The starting design is a 66-residue minibinder modelled against bacterial elongation factor P.

Target sequence: MIDVNKLKVGVTFTEEGQPFRVMKYDFTKMGRGNATIKVKAKNLFNGTIVTKGFISGNMVEDILLDKKHLQYLYKDDEKGYFMDPVSFDQFEIPLKVLGDDVSYLVEGEKAWVLFWDEKILGVEVPSSVIMKITESDPGARGNTVSNVLKPAKTASGLTVMVPLFINPGDSIKINTETGEYTGRAN

Starting binder sequence: QSLEEMSDAELQAAYLEAFARIKMYRGEQLQLGPEERARNRQLDEEIEANKQLQRSIFPTLGRNAQ

Modelled complex:
């Protein structure tokens, strides 16, 4: 059990059998009376974001998610396919559950898959990933300044704006929270 | 030997070897300079071959787990 004033961004809790992750936390104290807390929370079963209102001092049950480090093998139109390289347990995770996060996964590498009570909630994407560029124009020049960015694509279909010197075959670092290029990866 | 003729232990070993090769080749790619294009393309081909092997093993090993 956790006081609702501790429902900071990233905290996971359950309410009415549904798992939530805090996306935004707002605290308001207005004159006399109880402080109010508004939380935007993502329902981890279905991905919807809801606003929840609490009064300071209310309690909710915080939860712990289990993680497994699984190899991401490939996807099709409906699912991503993962295997535990130790147990050889196989996991087929619907793309609806993976969401846009699947675009930051690299086939052949391990990914952290999140579980609550044996149910798959999705993947945990690291804050920075290294991905190879598979498509990019050689660069367009015009009346713009020399620091112009160009679109490039990864094998996963992710589009990232990169400096003109980046070519297909290059590996780059990407900030997964912003989707932005942060540097070359040697 | 076709994948359908392999035991679960043989499939598991082949999977782990492919996994190790992918990791090794990708590690080498990250050490290459941008001008080393021929070697980079060769490593891409090797990585893809091992990924395709793992993709083929996945349903075969799952079927044998019945």
């Amino acid at each position: 059990m956790i006081d609702v004033n501790k429902l900071k961004v990233g905290v996971t809790f359950t309410e009415e059998g549904q798992p939530f992750r805090v996306m935004k936390y707002d605290f308001t104290k207005m004159g006399r009376g109880n402080a109010t807390i508004k939380v935007k929370a993502k329902n981890l079963f279905n991905g919807t974001i809801v606003t929840k209102g609490f009064i300071s001092g209310n309690m909710v049950e915080d939860i712990l998610l289990d993680k497994k480090h699984l190899q991401y093998l490939y996807k099709d139109d409906e699912k991503g396919y993962f295997m535990d390289p130790v147990s050889f347990d196989q996991f087929e995770i619907p793309l609806k559950v993976l969401g846009d996060d699947v675009s930051y996964l690299v086939e052949g590498e391990k990914a952290w898959v999140l579980f609550w009570d044996e149910k798959i909630l999705g993947v945990e994407v690291p804050s920075s990933v290294i991905m190879k560029i598979t498509e990019s124009d050689p660069g367009a020049r015009g009346n713009t300044v020399s620091n112009v960015l160009k679109p490039a694509k990864t094998a996963s279909g992710l589009t990232v704006m990169v400096p003109l010197f980046i070519n297909p075959g290059d590996s780059i670092k990407i900030n997964t929270e912003t989707g932005e290029y942060t540097g070359r990866a040697n | 030997q076709s994948l359908e003729e392999m035991s679960d232990a043989e499939l598991q070993a082949a999977y782990l070897e492919a996994f190790a090769r992918i990791k090794m080749y990708r590690g080498e790619q990250l050490q290459l300079g941008p001008e080393e294009r021929a070697r980079n393309r060769q490593l891409d081909e090797e990585i893809e071959a091992n990924k395709q092997l793992q993709r083929s093993i996945f349903p075969t090993l799952g079927r044998n787990a019945q």

The structures and binding effects described here are computed, so they are plausible estimates and have not been measured.

The binder lays two helices against the target's strands and loops. Its Q12, Y15, L16, F58 and L61 cover a largely hydrophobic patch that includes target L73, M83 and F88. Binder Y15 and Q54 hydrogen-bond to target Q71, while binder R26, D44 and R55 form salt bridges with target E109, K132 and E107, respectively. Each step modifies the incumbent, the best design so far, and is compared with it.

## Step 1: F19->L

F19->L is expected to hurt binding severely. In helix 1 of the incumbent, F19 packs against target Q71 and K110, whereas the variant has no reliable docked pose. Leucine is still hydrophobic, but probably lacks the reach and flat face needed to lie against these long side chains. F19 stays.

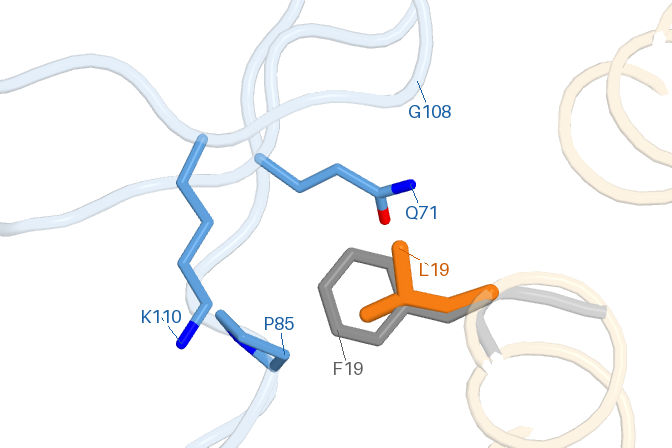
F19->L overlaid on the incumbent's pose near target Q71 and K110, with the old side chain gray, the new one orange and target residues blue. In every panel, a dashed line is a polar contact in that particular model; the text follows the consensus of the predictions, so the two can differ.

## Step 2: L61->F

A large predicted loss follows L61->F. L61, late in helix 2, rests on target M83 and F88, and with phenylalanine there the binder cannot be placed with confidence. The rigid ring may be too bulky for this spot, and leucine is retained.

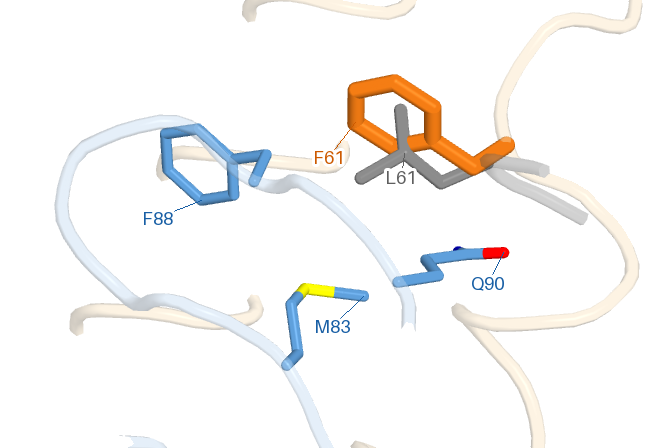
L61->F superimposed on the incumbent's pose beside target M83, F88 and Q90.

## Step 3: P34->I/Q54->A

Together, P34->I/Q54->A are expected to hurt greatly and are dropped. Binder P34, in the loop, only grazes target R184, while Q54 in helix 2 hydrogen-bonds to target Q71 and packs on L73. No dependable complex emerges for the variant. Losing the glutamine's amide is a plausible cause, but so is a change in loop shape, and neither is tested alone.

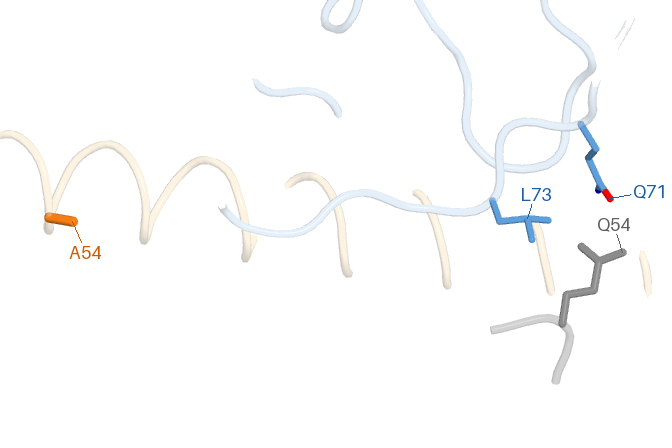
Q54->A laid onto the incumbent's pose, with target Q71 and L73.

## Step 4: R26->G/D44->S

R26->G/D44->S is also expected to hurt badly. Binder R26 in helix 1 packs against and pairs with target E109, and D44 in helix 2 pairs with target K132. The substitutions remove both charges, glycine may loosen the helix, and the pose becomes uncertain. This step cannot divide the blame, and the incumbent stands.

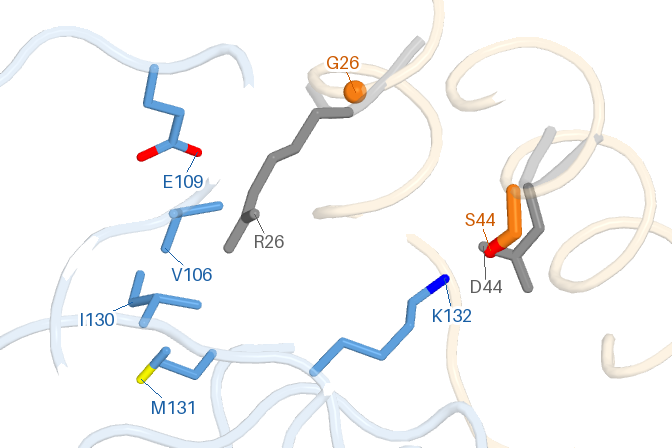
R26->G/D44->S overlaid on the incumbent's pose near target E109 and K132.

## Step 5: L16->Y/G62->A

Predicted binding falls sharply with L16->Y/G62->A. Binder L16 in helix 1 sits against target P85 and F88, and G62 in helix 2 just brushes target Q90. The variant finds no convincing placement. Tyrosine could crowd the target loop, or alanine could disturb the end of the binder helix; neither is kept.

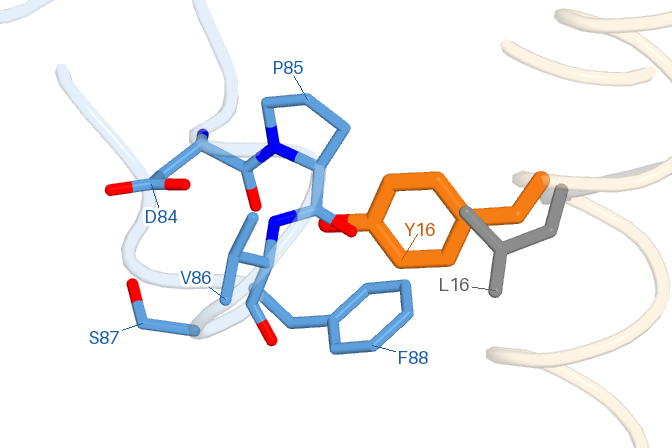
L16->Y superimposed on the incumbent's pose beside the target stretch from D84 to F88.

## Step 6: F19->S

F19->S is expected to hurt by a wide margin. Small, polar serine offers little to replace the ring's packing on target Q71 and K110, and the docking is again unreliable. With step 1, this suggests that the position needs a broad side chain, so F19 remains.

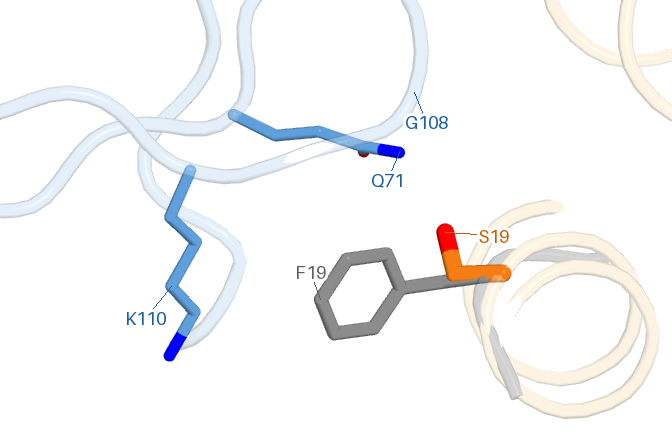
F19->S laid onto the incumbent's pose, with target Q71, G108 and K110.

## Step 7: D44->S

On its own, D44->S is expected to hurt heavily and is rejected. Serine cannot reproduce the salt bridge to target K132, and no trustworthy pose results. This substitution is enough to account for step 4, leaving the effect of R26->G unresolved.

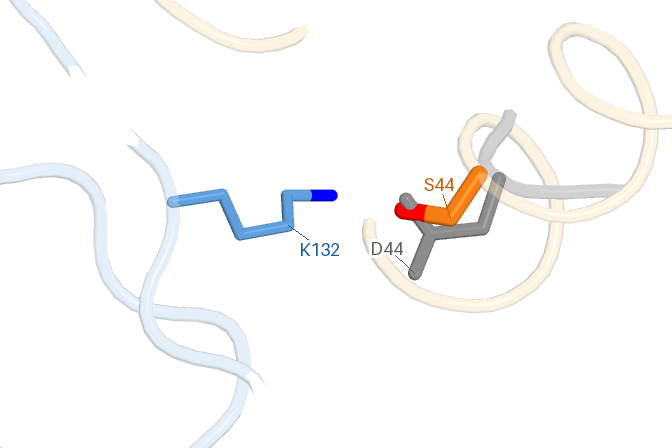
D44->S overlaid on the incumbent's pose next to target K132.

## Step 8: D44->M

The prediction for D44->M is likewise a large loss. Methionine could in principle lie along the hydrocarbon stem of target K132, yet the complex is poorly defined. Both replacements lack aspartate's negative charge, which suggests that the charge is what matters. D44 is retained.

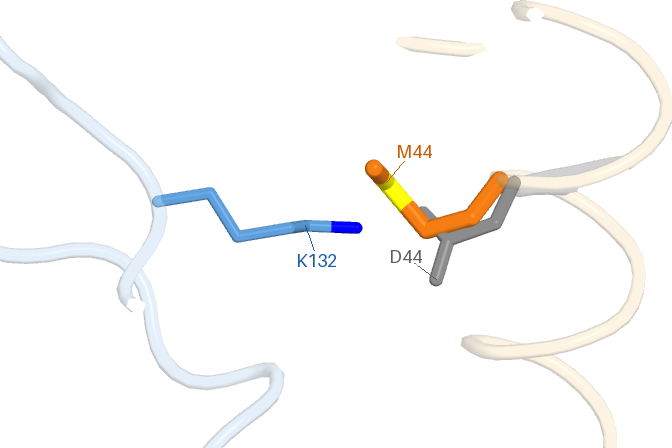
D44->M superimposed on the incumbent's pose next to target K132.

## Step 9: Q29->E/K51->L

Q29->E/K51->L is expected to help greatly, and the variant becomes the incumbent. In helix 1, the hydrogen bond from binder Q29 to target K132 becomes a salt bridge from E29, adding to the negative charge that D44 already presents. In helix 2, L51 packs against target E107 as K51 did. The lysine made no salt bridge there, so leucine may provide the same cover with less flexibility.

Elsewhere, binder R55 gains a hydrogen bond to the backbone of target L73, and R26 stops packing on target E109 but keeps its salt bridge. Because the substitutions arrive together, neither can take sole credit.

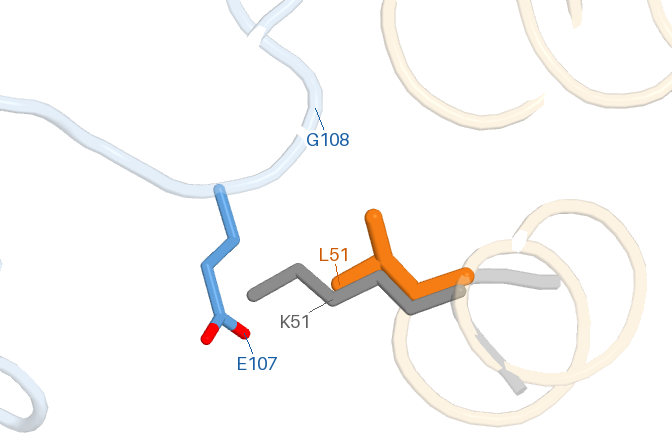
K51->L beside target E107 and G108.

## Step 10: N40->Q/L61->V

No clear change in binding is expected from N40->Q/L61->V, both in helix 2. Binder N40 hydrogen-bonds to target K132 in the incumbent, whereas Q40 packs against target G169 and bonds to its backbone. V61 keeps leucine's contact with target M83, adds F88, and hydrogen-bonds through its backbone to Q90. Binder R37 also gains a bond to the target G169 backbone, while D44 loses its packing on K132. The gains and losses may cancel, and the pair is not adopted.

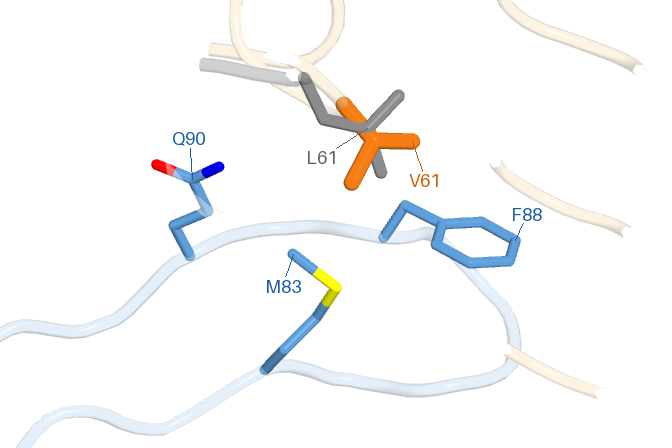
L61->V among target M83, F88 and Q90.

## Step 11: L16->M/R26->K

L16->M/R26->K is expected to hurt considerably. In the incumbent, binder L16 packs on target P85 and F88, and R26 both pairs with target E109 and hydrogen-bonds to the E107 backbone. The variant does not settle into a credible pose. Lysine may be unable to bridge these partners as arginine's wider guanidinium group does, or flexible methionine may fit less snugly than leucine. Both original residues stay.

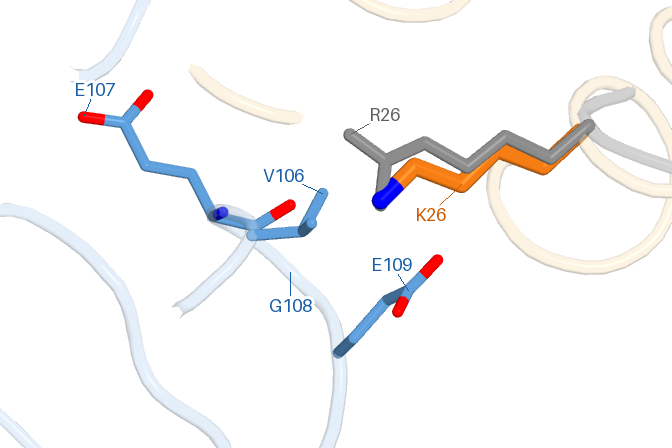
R26->K laid onto the incumbent's pose, with target V106, E107, G108 and E109.

## Step 12: F19->L

Repeated on the current incumbent, F19->L is again expected to hurt severely. The ring's packing on target Q71 and K110 gives way to an uncertain pose, so the gain from step 9 apparently cannot compensate. Phenylalanine is kept.

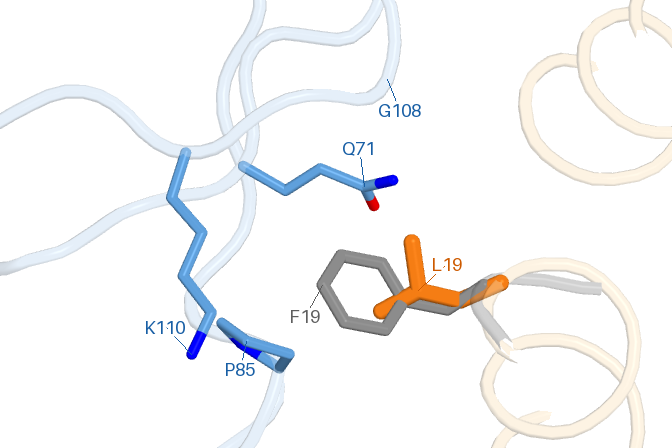
F19->L overlaid on the incumbent's pose near target Q71, P85 and K110.

## Step 13: P59->I

P59->I is expected to help and is carried forward. Binder P59 has no persistent contact with the target, and I59 only skims target Y74. The neighboring binder F58 now packs on Y74, although L16 loses target P85 and R55 loses its bond to the L73 backbone. These contacts do not clearly explain the gain. One possibility is that removing proline, which cannot donate a backbone hydrogen bond, makes helix 2 more regular and seats F58 better.

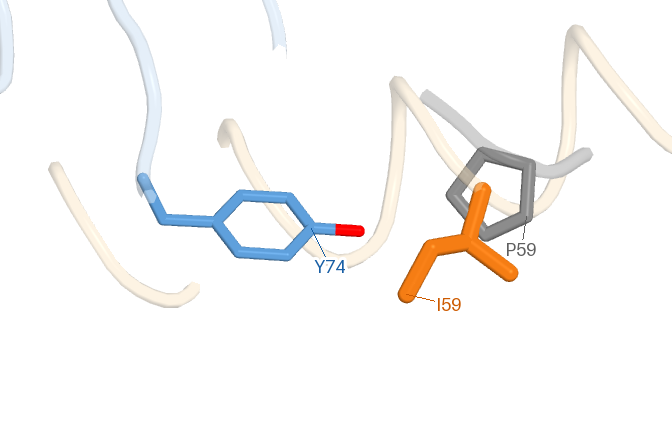
P59->I next to target Y74.

## Step 14: F19->Y/L30->W

With F19->Y/L30->W, predicted binding is essentially unchanged. Binder Y19 packs on target Q71 and K110 just as phenylalanine does, consistent with a need for an aromatic ring. Further along helix 1, W30 keeps leucine's contact with target A185 and extends to I130. The added surface brings no net benefit in this pairing, and the incumbent is retained.

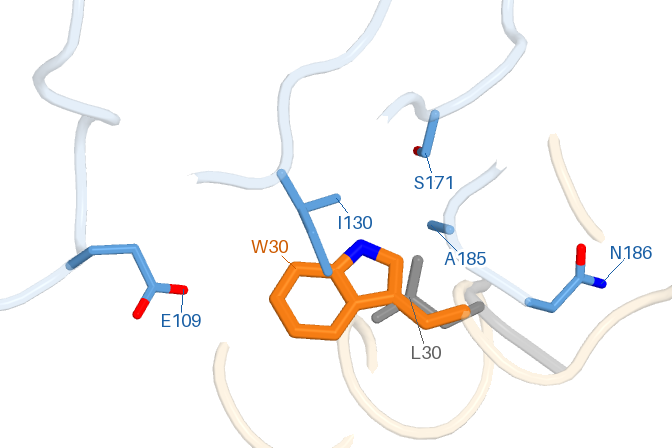
L30->W near target I130, A185 and N186.

## Step 15: R55->K

R55->K is expected neither to help nor to hurt appreciably. In helix 2, lysine reproduces arginine's packing on target Y74 and its salt bridge with E107. A long, positively charged side chain seems sufficient, and R55 stays.

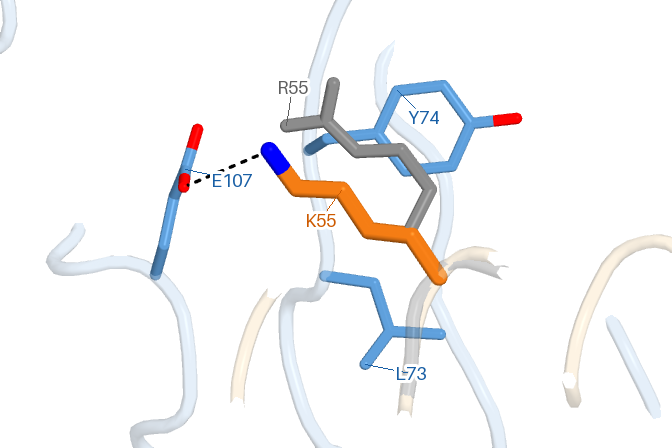
R55->K beside target L73, Y74 and E107.

## Step 16: F58->Y

Little difference is predicted for F58->Y. Binder Y58 preserves the packing on target L73, Y81, M83 and Q90 and the backbone hydrogen bond to Q90, but loses Y74. Binder L30 gains a backbone hydrogen bond to target N186. The hydroxyl appears to be accommodated without advantage, so F58 is kept.

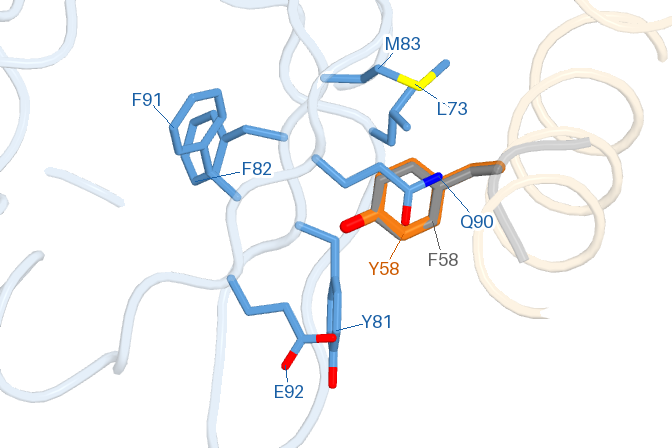
F58->Y among target L73, Y81, M83 and Q90.

## The final design

The best design overall comes from step 13 and carries Q29->E/K51->L/P59->I. Its interface is modelled with confidence, and it is expected to bind far better than the starting design.

Final binder sequence: QSLEEMSDAELQAAYLEAFARIKMYRGEELQLGPEERARNRQLDEEIEANLQLQRSIFITLGRNAQ

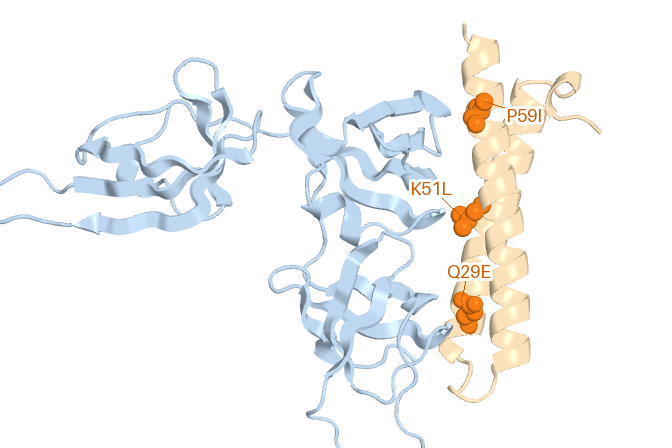
The final complex, with the target pale blue, the binder pale orange and the side chains that differ from the start as orange spheres.

## What the target wants

The predictions favor hydrophobic packing flanked by matched charges. Binder Y15, L16, F58 and L61 cover the patch around target L73, M83 and F88, while Y15 and Q54 hydrogen-bond to target Q71. Binder positions 19 and 58 suit phenylalanine and appear to accept tyrosine. Position 61 suits an aliphatic residue, either leucine or, judging from a paired substitution, valine.

Target K132 favors acidic partners, with aspartate at binder 44 and glutamate at 29, the latter supported only together with leucine at 51. Target E107 pairs with either arginine or lysine at binder 55, and target E109 pairs with binder R26. Isoleucine is favored over proline at binder 59.

The predictions argue against leucine or serine at binder 19, phenylalanine at 61, and uncharged replacements at 44. Binder L16, R26, P34, Q54 and G62 are also prudent to keep, although each was changed only in pairs and its individual importance remains uncertain.